Mutating a minibinder against an SCP domain-containing protein

The target is an SCP domain-containing protein from Nitriliruptoria.

Target sequence: MTAVRSVVRRHLAIVLVLTLSVPMFSQPAAAADSRRAGEIRSHMEYLINRARARRGLRRLRVNSKTQYWARDHALRMKRRRAVFHDPNLRNEIPRGCQAWAENVARTTASNAARSAMTMFMNSSSHRSNILSRRMTHMGIGVAKGGNYTYIVQRFIDR

Starting binder, the first reference: MSEEQRETLEAIKELAKDMKKGIKKAKDPEKLEKELKEIMKDVDEAMANDKAEKKRKRAVKKFMKLMAKLNSQGLGPFEMI

Predicted complex (target, then binder):
Amino acid sequence: MTAVRSVVRRHLAIVLVLTLSVPMFSQPAAAADSRRAGEIRSHMEYLINRARARRGLRRLRVNSKTQYWARDHALRMKRRRAVFHDPNLRNEIPRGCQAWAENVARTTASNAARSAMTMFMNSSSHRSNILSRRMTHMGIGVAKGGNYTYIVQRFIDR
Amino acid sequence: MSEEQRETLEAIKELAKDMKKGIKKAKDPEKLEKELKEIMKDVDEAMANDKAEKKRKRAVKKFMKLMAKLNSQGLGPFEMI
């Protein structure tokens, strides 16, 4: 107990107080925007699968490559302050996919995932992508910039 | 009216608040303000009356057209492709 006592005392004081507290309180505005974007992404994933479940469709799984590059495209739309499809999409999904689709948007709404999801579902081409029976996976990208939240939905058959 | 249809009208009401800001900066703000007012009348009537399906569809369609007008000037609260 004596040797364990002294080691535990030093480790607890160093690790618990300094490491956990300081980084969380000093995050810059860009990091807060990135964290907010991650929350919107998760909310959009939920809303997509809720809409599909209401219609008896299979749940879409997240594909990590597709989601990584969906975020990259959302950042590109943010940087350019424009909404546009990615002409390089085919190279940003797993090899062997036979079908893929993309919905893109930006919104000023505070409930960005809800607003974008609702508007996509009221557009026949965008709704068809979300409700496609052939798709098995999704990748969602979100970026916040200025007034806008930029949103990318990608769907693939894997 | 379904839950999804009510959610649509609620989303339109939220975006309409943001749209007023863009309309004030738009080329013909009084005309666009009048268009938005007519749309919101249809939204309110559709929310009050489950049998007002024609007004709901019309409100959604007109709202999307008004959004496109604002987006052409870089002023829309929502744009999708």

Every structure here is a prediction, and all binding outcomes are inferred from those structures rather than measured.

What happens when the binder's first helix takes Glu4 to Asn and Glu14 to Asp? Glu4 forms salt bridges with target Arg54 and Arg55, and Glu14 hydrogen-bonds to target Ser110.

Result: The modelled interface deteriorates. Asn4 only hydrogen-bonds to Arg54, Asp14 grazes the target, and binder Glu7 loses its bridge to Arg54. Weaker charge pairing is a plausible cause.

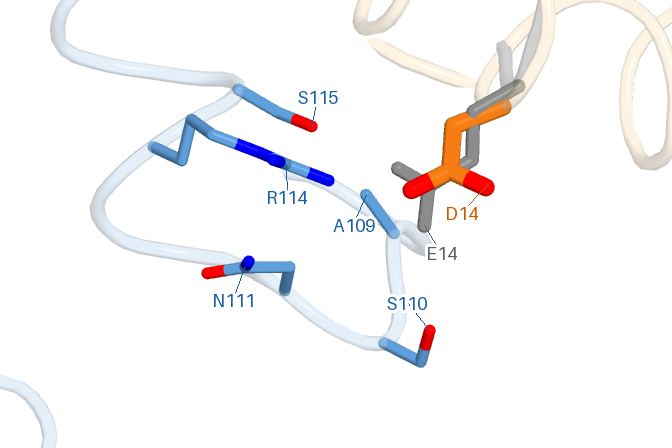
Glu14 to Asp near target Ser110, Asn111, Arg114 and Ser115, with the old side chain gray, the new one orange and target residues blue. Each close-up shows one of several predicted models, with close polar atoms joined by dashes; the text goes by what most predictions agree on, which may be fewer bonds.

What about Glu14 to Leu with Leu15 to Glu? Glu14 bonds to target Ser110, while Leu15 rests against target Met119.

Result: Predicted affinity is lower. Leu14 finds no lasting contact, and Glu15 hydrogen-bonds to target Thr107 and Ser115. These bonds may not repay burying a charge and uncovering Met119.

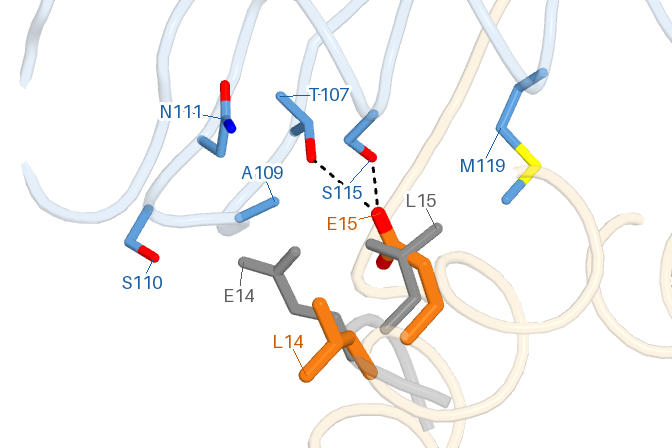
Glu14 to Leu and Leu15 to Glu near target Thr107, Ser110, Ser115 and Met119.

How does the binder's terminal strand respond to Phe78 to Lys and Met80 to Glu? Both original residues touch target Ala105 and Met119. Phe78 also meets Thr107 and Ala116, and Met80 meets Phe120, Ser123 and His126.

Result: The pair is predicted to destabilize the complex greatly, and no reliable binding arrangement emerges. Charges probably fit this largely nonpolar surface badly, though neither mutation can be blamed alone.

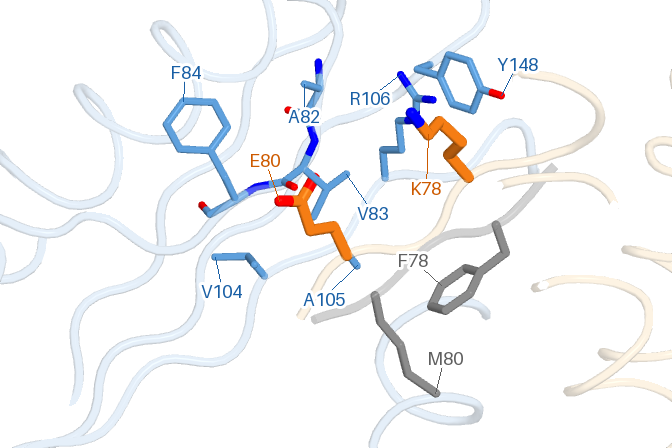
Phe78 to Lys and Met80 to Glu, laid onto the reference's pose, near target Val104, Ala105 and Arg106.

What follows from Gly76 to Asp and Met80 to Tyr? Gly76, in the loop before the strand, brushes target Tyr148, and Met80 lies against target Met119, Phe120 and their neighbors.

Result: This candidate comes out far behind in the prediction. Tyr80 keeps methionine's partners and Asp76 makes no stable contact, but binder Ile81 loses its backbone hydrogen bond to target His85. A bulkier ring or a less flexible loop could be shifting the strand.

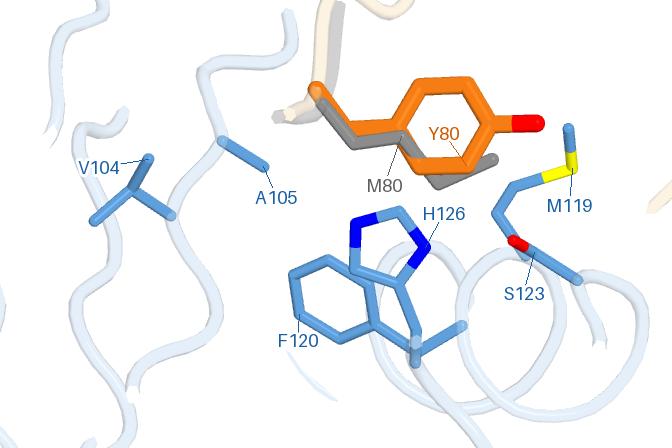
Met80 to Tyr among target Ala105, Met119, Phe120, Ser123 and His126.

How do Glu14 to Asn and Pro77 to Ala fare? Glu14 bonds to target Ser110. Pro77, in the loop, sits against target Thr108 and hydrogen-bonds through its backbone to Thr107 and Thr108.

Result: The modelled interface improves, and this candidate becomes the reference. Ala77 keeps the backbone bonds, Asn14 has no persistent partner, and binder Asp18 settles against Thr108. The contacts do not clearly explain the gain.

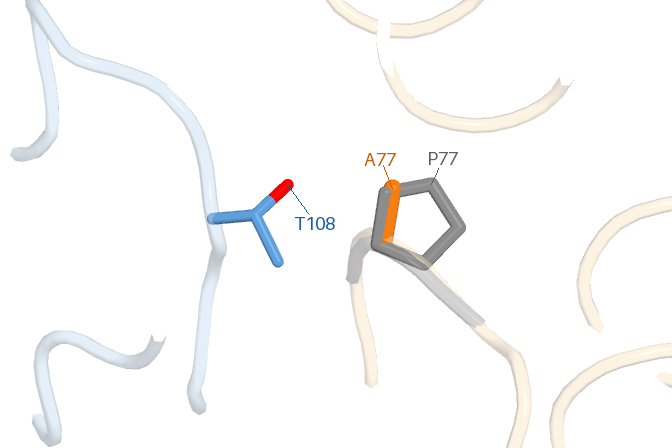
Pro77 to Ala beside target Thr108.

What do Glu3 to Gly and Glu79 to Gln do? Glu3, in the first helix, pairs with target Arg54. Glu79, in the strand, touches target Val83 and holds Arg106 by both a salt bridge and backbone hydrogen bonding.

Result: Predicted affinity is about the same, and the reference stays. Both salt bridges go, as does binder Ala77's bond to target Thr107. Gln79 retains the backbone pairing and Val83 contact, which may matter more than charge.

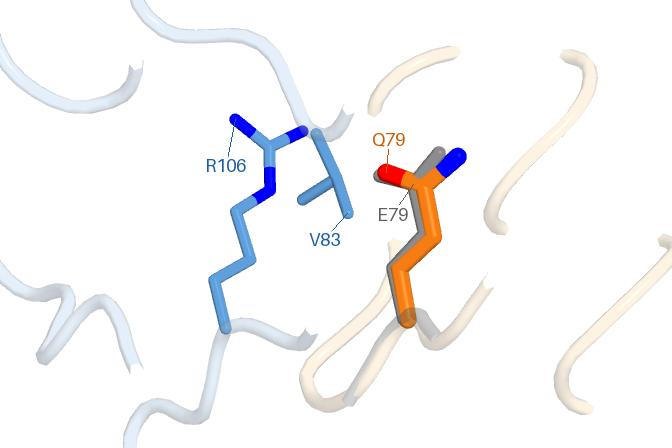
Glu79 to Gln beside target Val83 and Arg106.

What if Glu3 to Asp accompanies Ala77 to Asn? Glu3 bridges to target Arg54, and Ala77's backbone bonds to target Thr107 and Thr108.

Result: These mutations are expected to reduce affinity. Asp3 scarcely reaches Arg54, and both Asn77 and binder Asp18 lose hydrogen bonding to Thr108, apart from Asn77's backbone pairing. Since losing Glu3's bridge was tolerated before, the loop is the likelier cause.

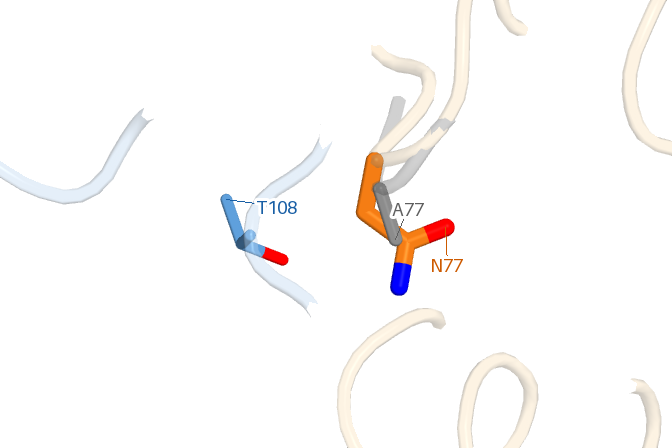
Ala77 to Asn beside target Thr108.

What comes of Ala77 to Pro with Phe78 to Leu? Ala77 makes the backbone bonds to target Thr107 and Thr108, and Phe78 covers target Ala105, Thr107, Ala116 and Met119.

Result: The candidate comes out ahead in the prediction and becomes the reference, retaining Asn14. Pro77 preserves the bonds, while Leu78 trades Ala105 for Ser115. Leucine may fit more comfortably, or proline may steady the loop.

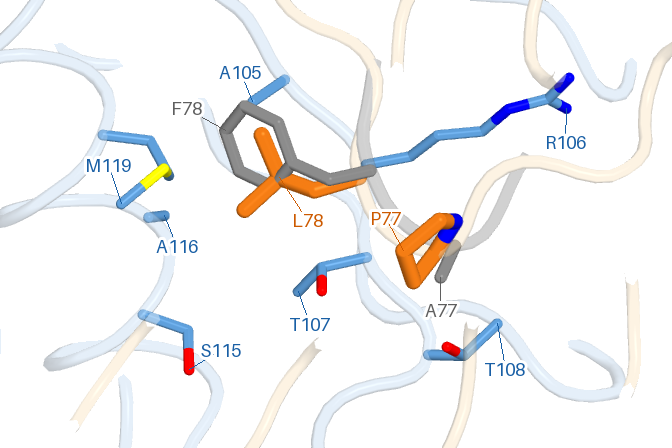
Ala77 to Pro and Phe78 to Leu near target Thr107, Thr108, Ser115, Ala116 and Met119.

How does the binder take Asp18 to Ser and Gly76 to Trp? Asp18, in the first helix, hydrogen-bonds to target Thr108, and Gly76 lightly touches target Tyr148.

Result: Predicted affinity is much lower. Ser18 loses the bond. Trp76 leans on target Arg106 and Tyr148 and bonds to Tyr148 through its backbone, yet binder Ile81 again loses its bond to target His85. Replacing glycine may disturb the strand's placement.

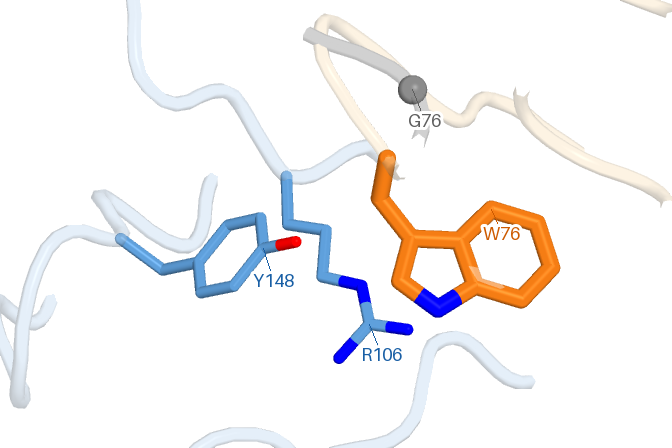
Gly76 to Trp beside target Arg106 and Tyr148.

What is the effect of Leu78 to Gln and Ile81 to Leu? Leu78 contacts target Thr107, Ser115, Ala116 and Met119. Ile81 ends the strand against target Val83 and His85, its backbone bonded to Val104, His85 and His126.

Result: The modelled interface deteriorates. Gln78 hydrogen-bonds to Thr107 and Ser115 but leaves Ala116. Leu81 drops the His85 bond, and binder Pro77 drops its bond to Thr107. The strand may sit less snugly.

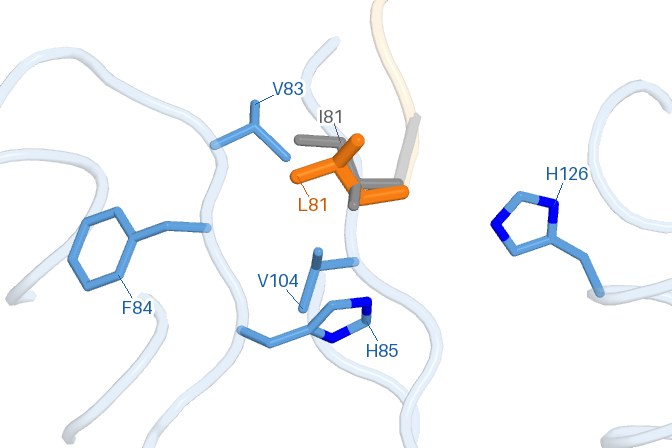
Ile81 to Leu near target Val83, His85, Val104 and His126.

Where do Met64 to Leu and Glu79 to Arg lead? Met64, in the third helix, now only skims target Met119 and Asn122, while Glu79 bridges to target Arg106.

Result: The prediction is essentially unchanged, so neither is kept. Leu64 remains marginal. Arg79 loses the bridge but keeps the backbone pairing and contact with target Val83, again suggesting that charge matters little here.

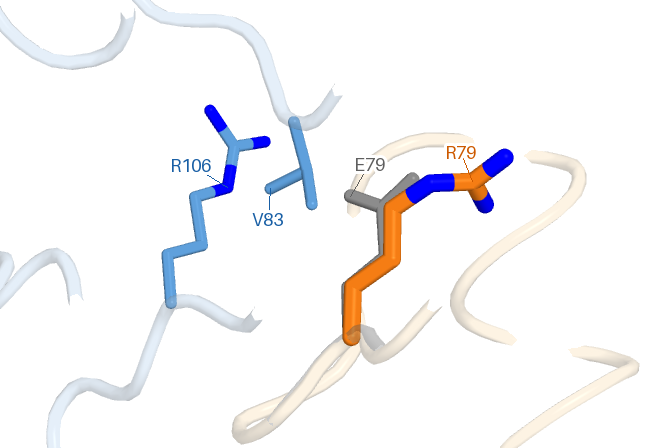
Glu79 to Arg beside target Val83 and Arg106.

What happens with Glu7 to Tyr and Gly76 to Phe? Glu7, in the first helix, bridges to target Arg50 and Arg54, and Gly76 grazes target Tyr148.

Result: The modelled interface deteriorates sharply. Tyr7 gives up the bridges to lie against target Arg114. Phe76 makes the same contacts as tryptophan, and binder Ile81's bond to target His85 disappears again. That recurrence points to the loop, though lost charge pairing may contribute.

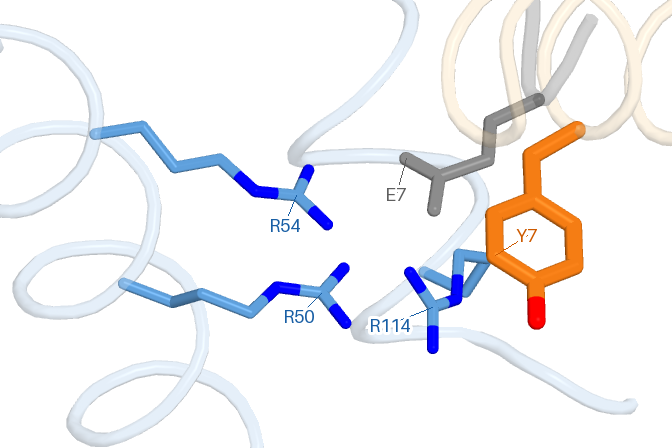
Glu7 to Tyr near target Arg50, Arg54 and Arg114.

How about Asp18 to Leu and Val60 to Ile? Asp18 bonds to target Thr108, and Val60, in the third helix, touches target Asn122.

Result: Expected affinity holds about level, and the reference stays. Leu18 swaps the bond for contact with target Ala109, and Ile60 still meets Asn122. Asp18's bond seems replaceable, adding to the suspicion that Trp76 caused the earlier drop.

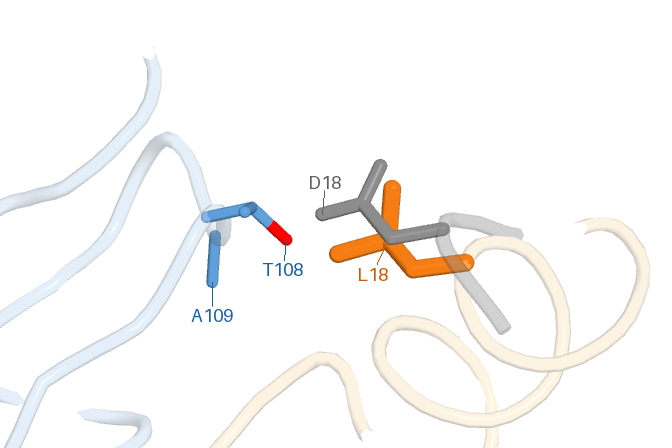
Asp18 to Leu beside target Thr108 and Ala109.

What if Leu78 to Glu is paired with Ile81 to Leu? Leu78 lies among target Thr107, Ser115, Ala116 and Met119, and Ile81 against target Val83 and His85.

Result: The candidate comes out roughly even in the prediction and is not kept. Glu78 hydrogen-bonds to Thr107 and Ser115 while still contacting Met119, perhaps offsetting the cost of its charge. Leu81 again loses the His85 bond, so that loss alone need not be damaging. The contacts do not establish why Glu78 outperforms Gln78.

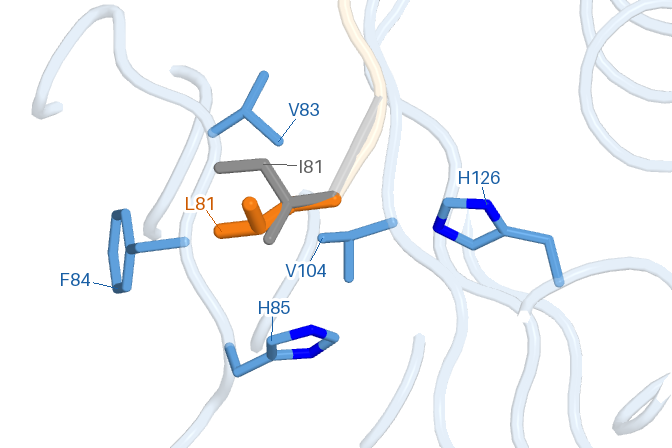
Ile81 to Leu, in the Glu78 candidate, near target Val83, His85, Val104 and His126.

What do Ala11 to Val and Gly22 to Met bring to the first helix? Ala11 touches target Thr118, and Gly22 has no regular partner.

Result: They are predicted to stabilize the complex, making this the new reference. Val11 reaches target Arg114, Ser115, Thr118 and Met119, whereas Met22 only brushes Thr108 and Tyr148. Binder Glu7 leaves Arg54 and joins Glu10 at Arg114, and binder Phe63 meets Met119. Valine filling space against the target helix is the likelier reason, although it is not tested alone.

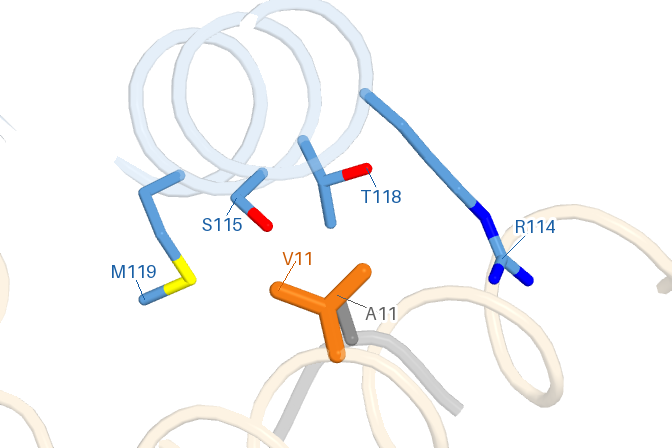
Ala11 to Val against target Arg114, Ser115, Thr118 and Met119.

How do Met64 to Tyr and Leu78 to Phe compare? In this reference both residues contact target Met119, and Leu78 also meets Thr107 and Ser115.

Result: Predicted affinity hardly moves, and neither is adopted. Tyr64 bonds to Met119's backbone, and Phe78 reaches target Ala105 and Ala116. However, binder Met80 leaves Met119, and binder Glu3 and Glu7 lose bridges to target Arg54 and Arg50, respectively. Gains and losses may cancel.

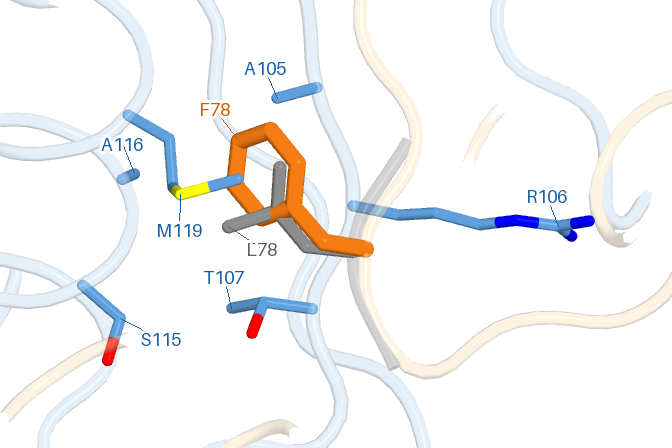
Leu78 to Phe near target Ala105, Thr107, Ala116 and Met119.

What follows from Glu7 to Asp and Gly76 to Leu? Glu7 bridges to target Arg50 and Arg114, and Gly76's backbone now bonds to target Tyr148.

Result: The candidate falls behind in the prediction. The shorter Asp7 keeps Arg114 and bonds to target Thr118 but misses Arg50. Leu76 loses the Tyr148 bond, and binder Val11 and Met64 leave target Met119. Either mutation could be responsible.

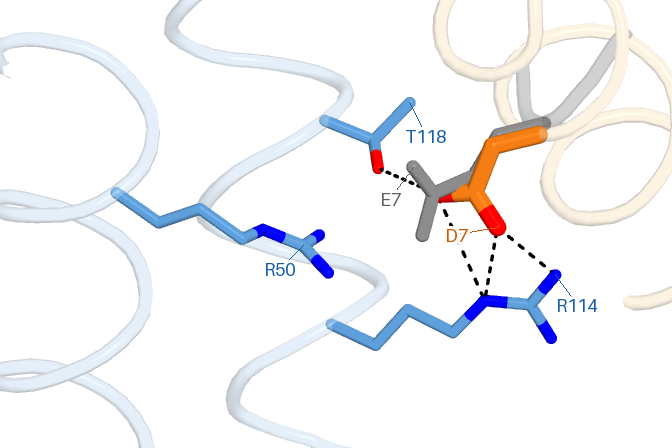
Glu7 to Asp near target Arg50, Arg114 and Thr118.

What is the outcome of Leu15 to Val with Leu78 to Phe? Both leucines contact target Met119, with Leu78 also against Thr107 and Ser115.

Result: The pair is expected to reduce affinity. Phe78 makes its earlier contacts, but Val15 scarcely reaches Met119, and binder Val11 loses it too. As Phe78 was tolerated alongside Tyr64, shortening residue 15 is the likelier cause.

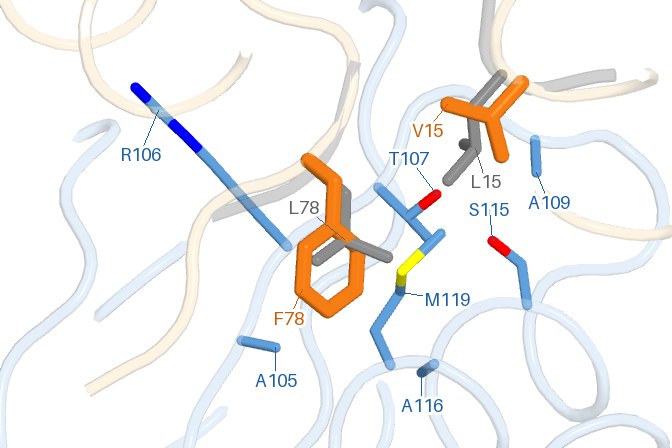
Leu15 to Val and Leu78 to Phe near target Thr107, Ser115, Ala116 and Met119.

The best design carries Ala11 to Val, Glu14 to Asn, Gly22 to Met and Phe78 to Leu. It comes out far ahead of the start in the prediction, with a confidently modelled interface.

Final binder: MSEEQRETLEVIKNLAKDMKKMIKKAKDPEKLEKELKEIMKDVDEAMANDKAEKKRKRAVKKFMKLMAKLNSQGLGPLEMI

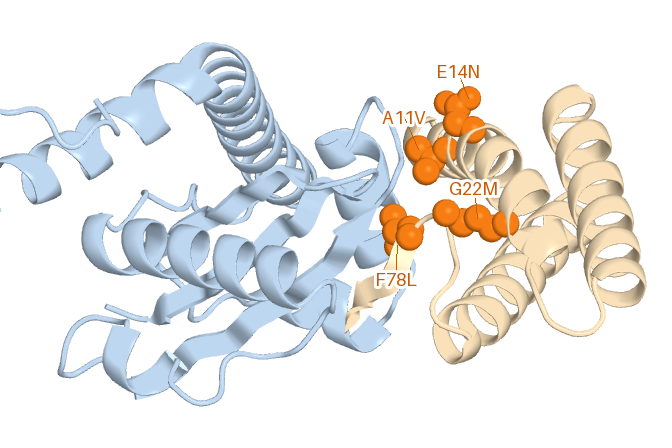
The final complex, with the target pale blue, the binder pale orange and side chains that differ from the start as orange spheres.

The predictions favor a binder whose residues 77 to 81 pair backbone to backbone with target Val104, Arg106 and Thr108, while nonpolar side chains surround target Met119. That means binder Val11, a side chain with leucine's reach at 15, and Met80, supported by Phe63 and Met64. Leucine suits position 78, though phenylalanine and glutamate are tolerated in some pairings. Glutamates at binder positions 4, 7 and 10 complement the target's arginines, while the charges at 3, 18 and 79 appear dispensable.

The predictions also favor keeping binder Gly76, since every candidate replacing it falls behind, although each carries a second mutation. They argue against shortening or charging residue 15, placing glutamate or tyrosine at 80, and assuming that extra contacts mean a better fit.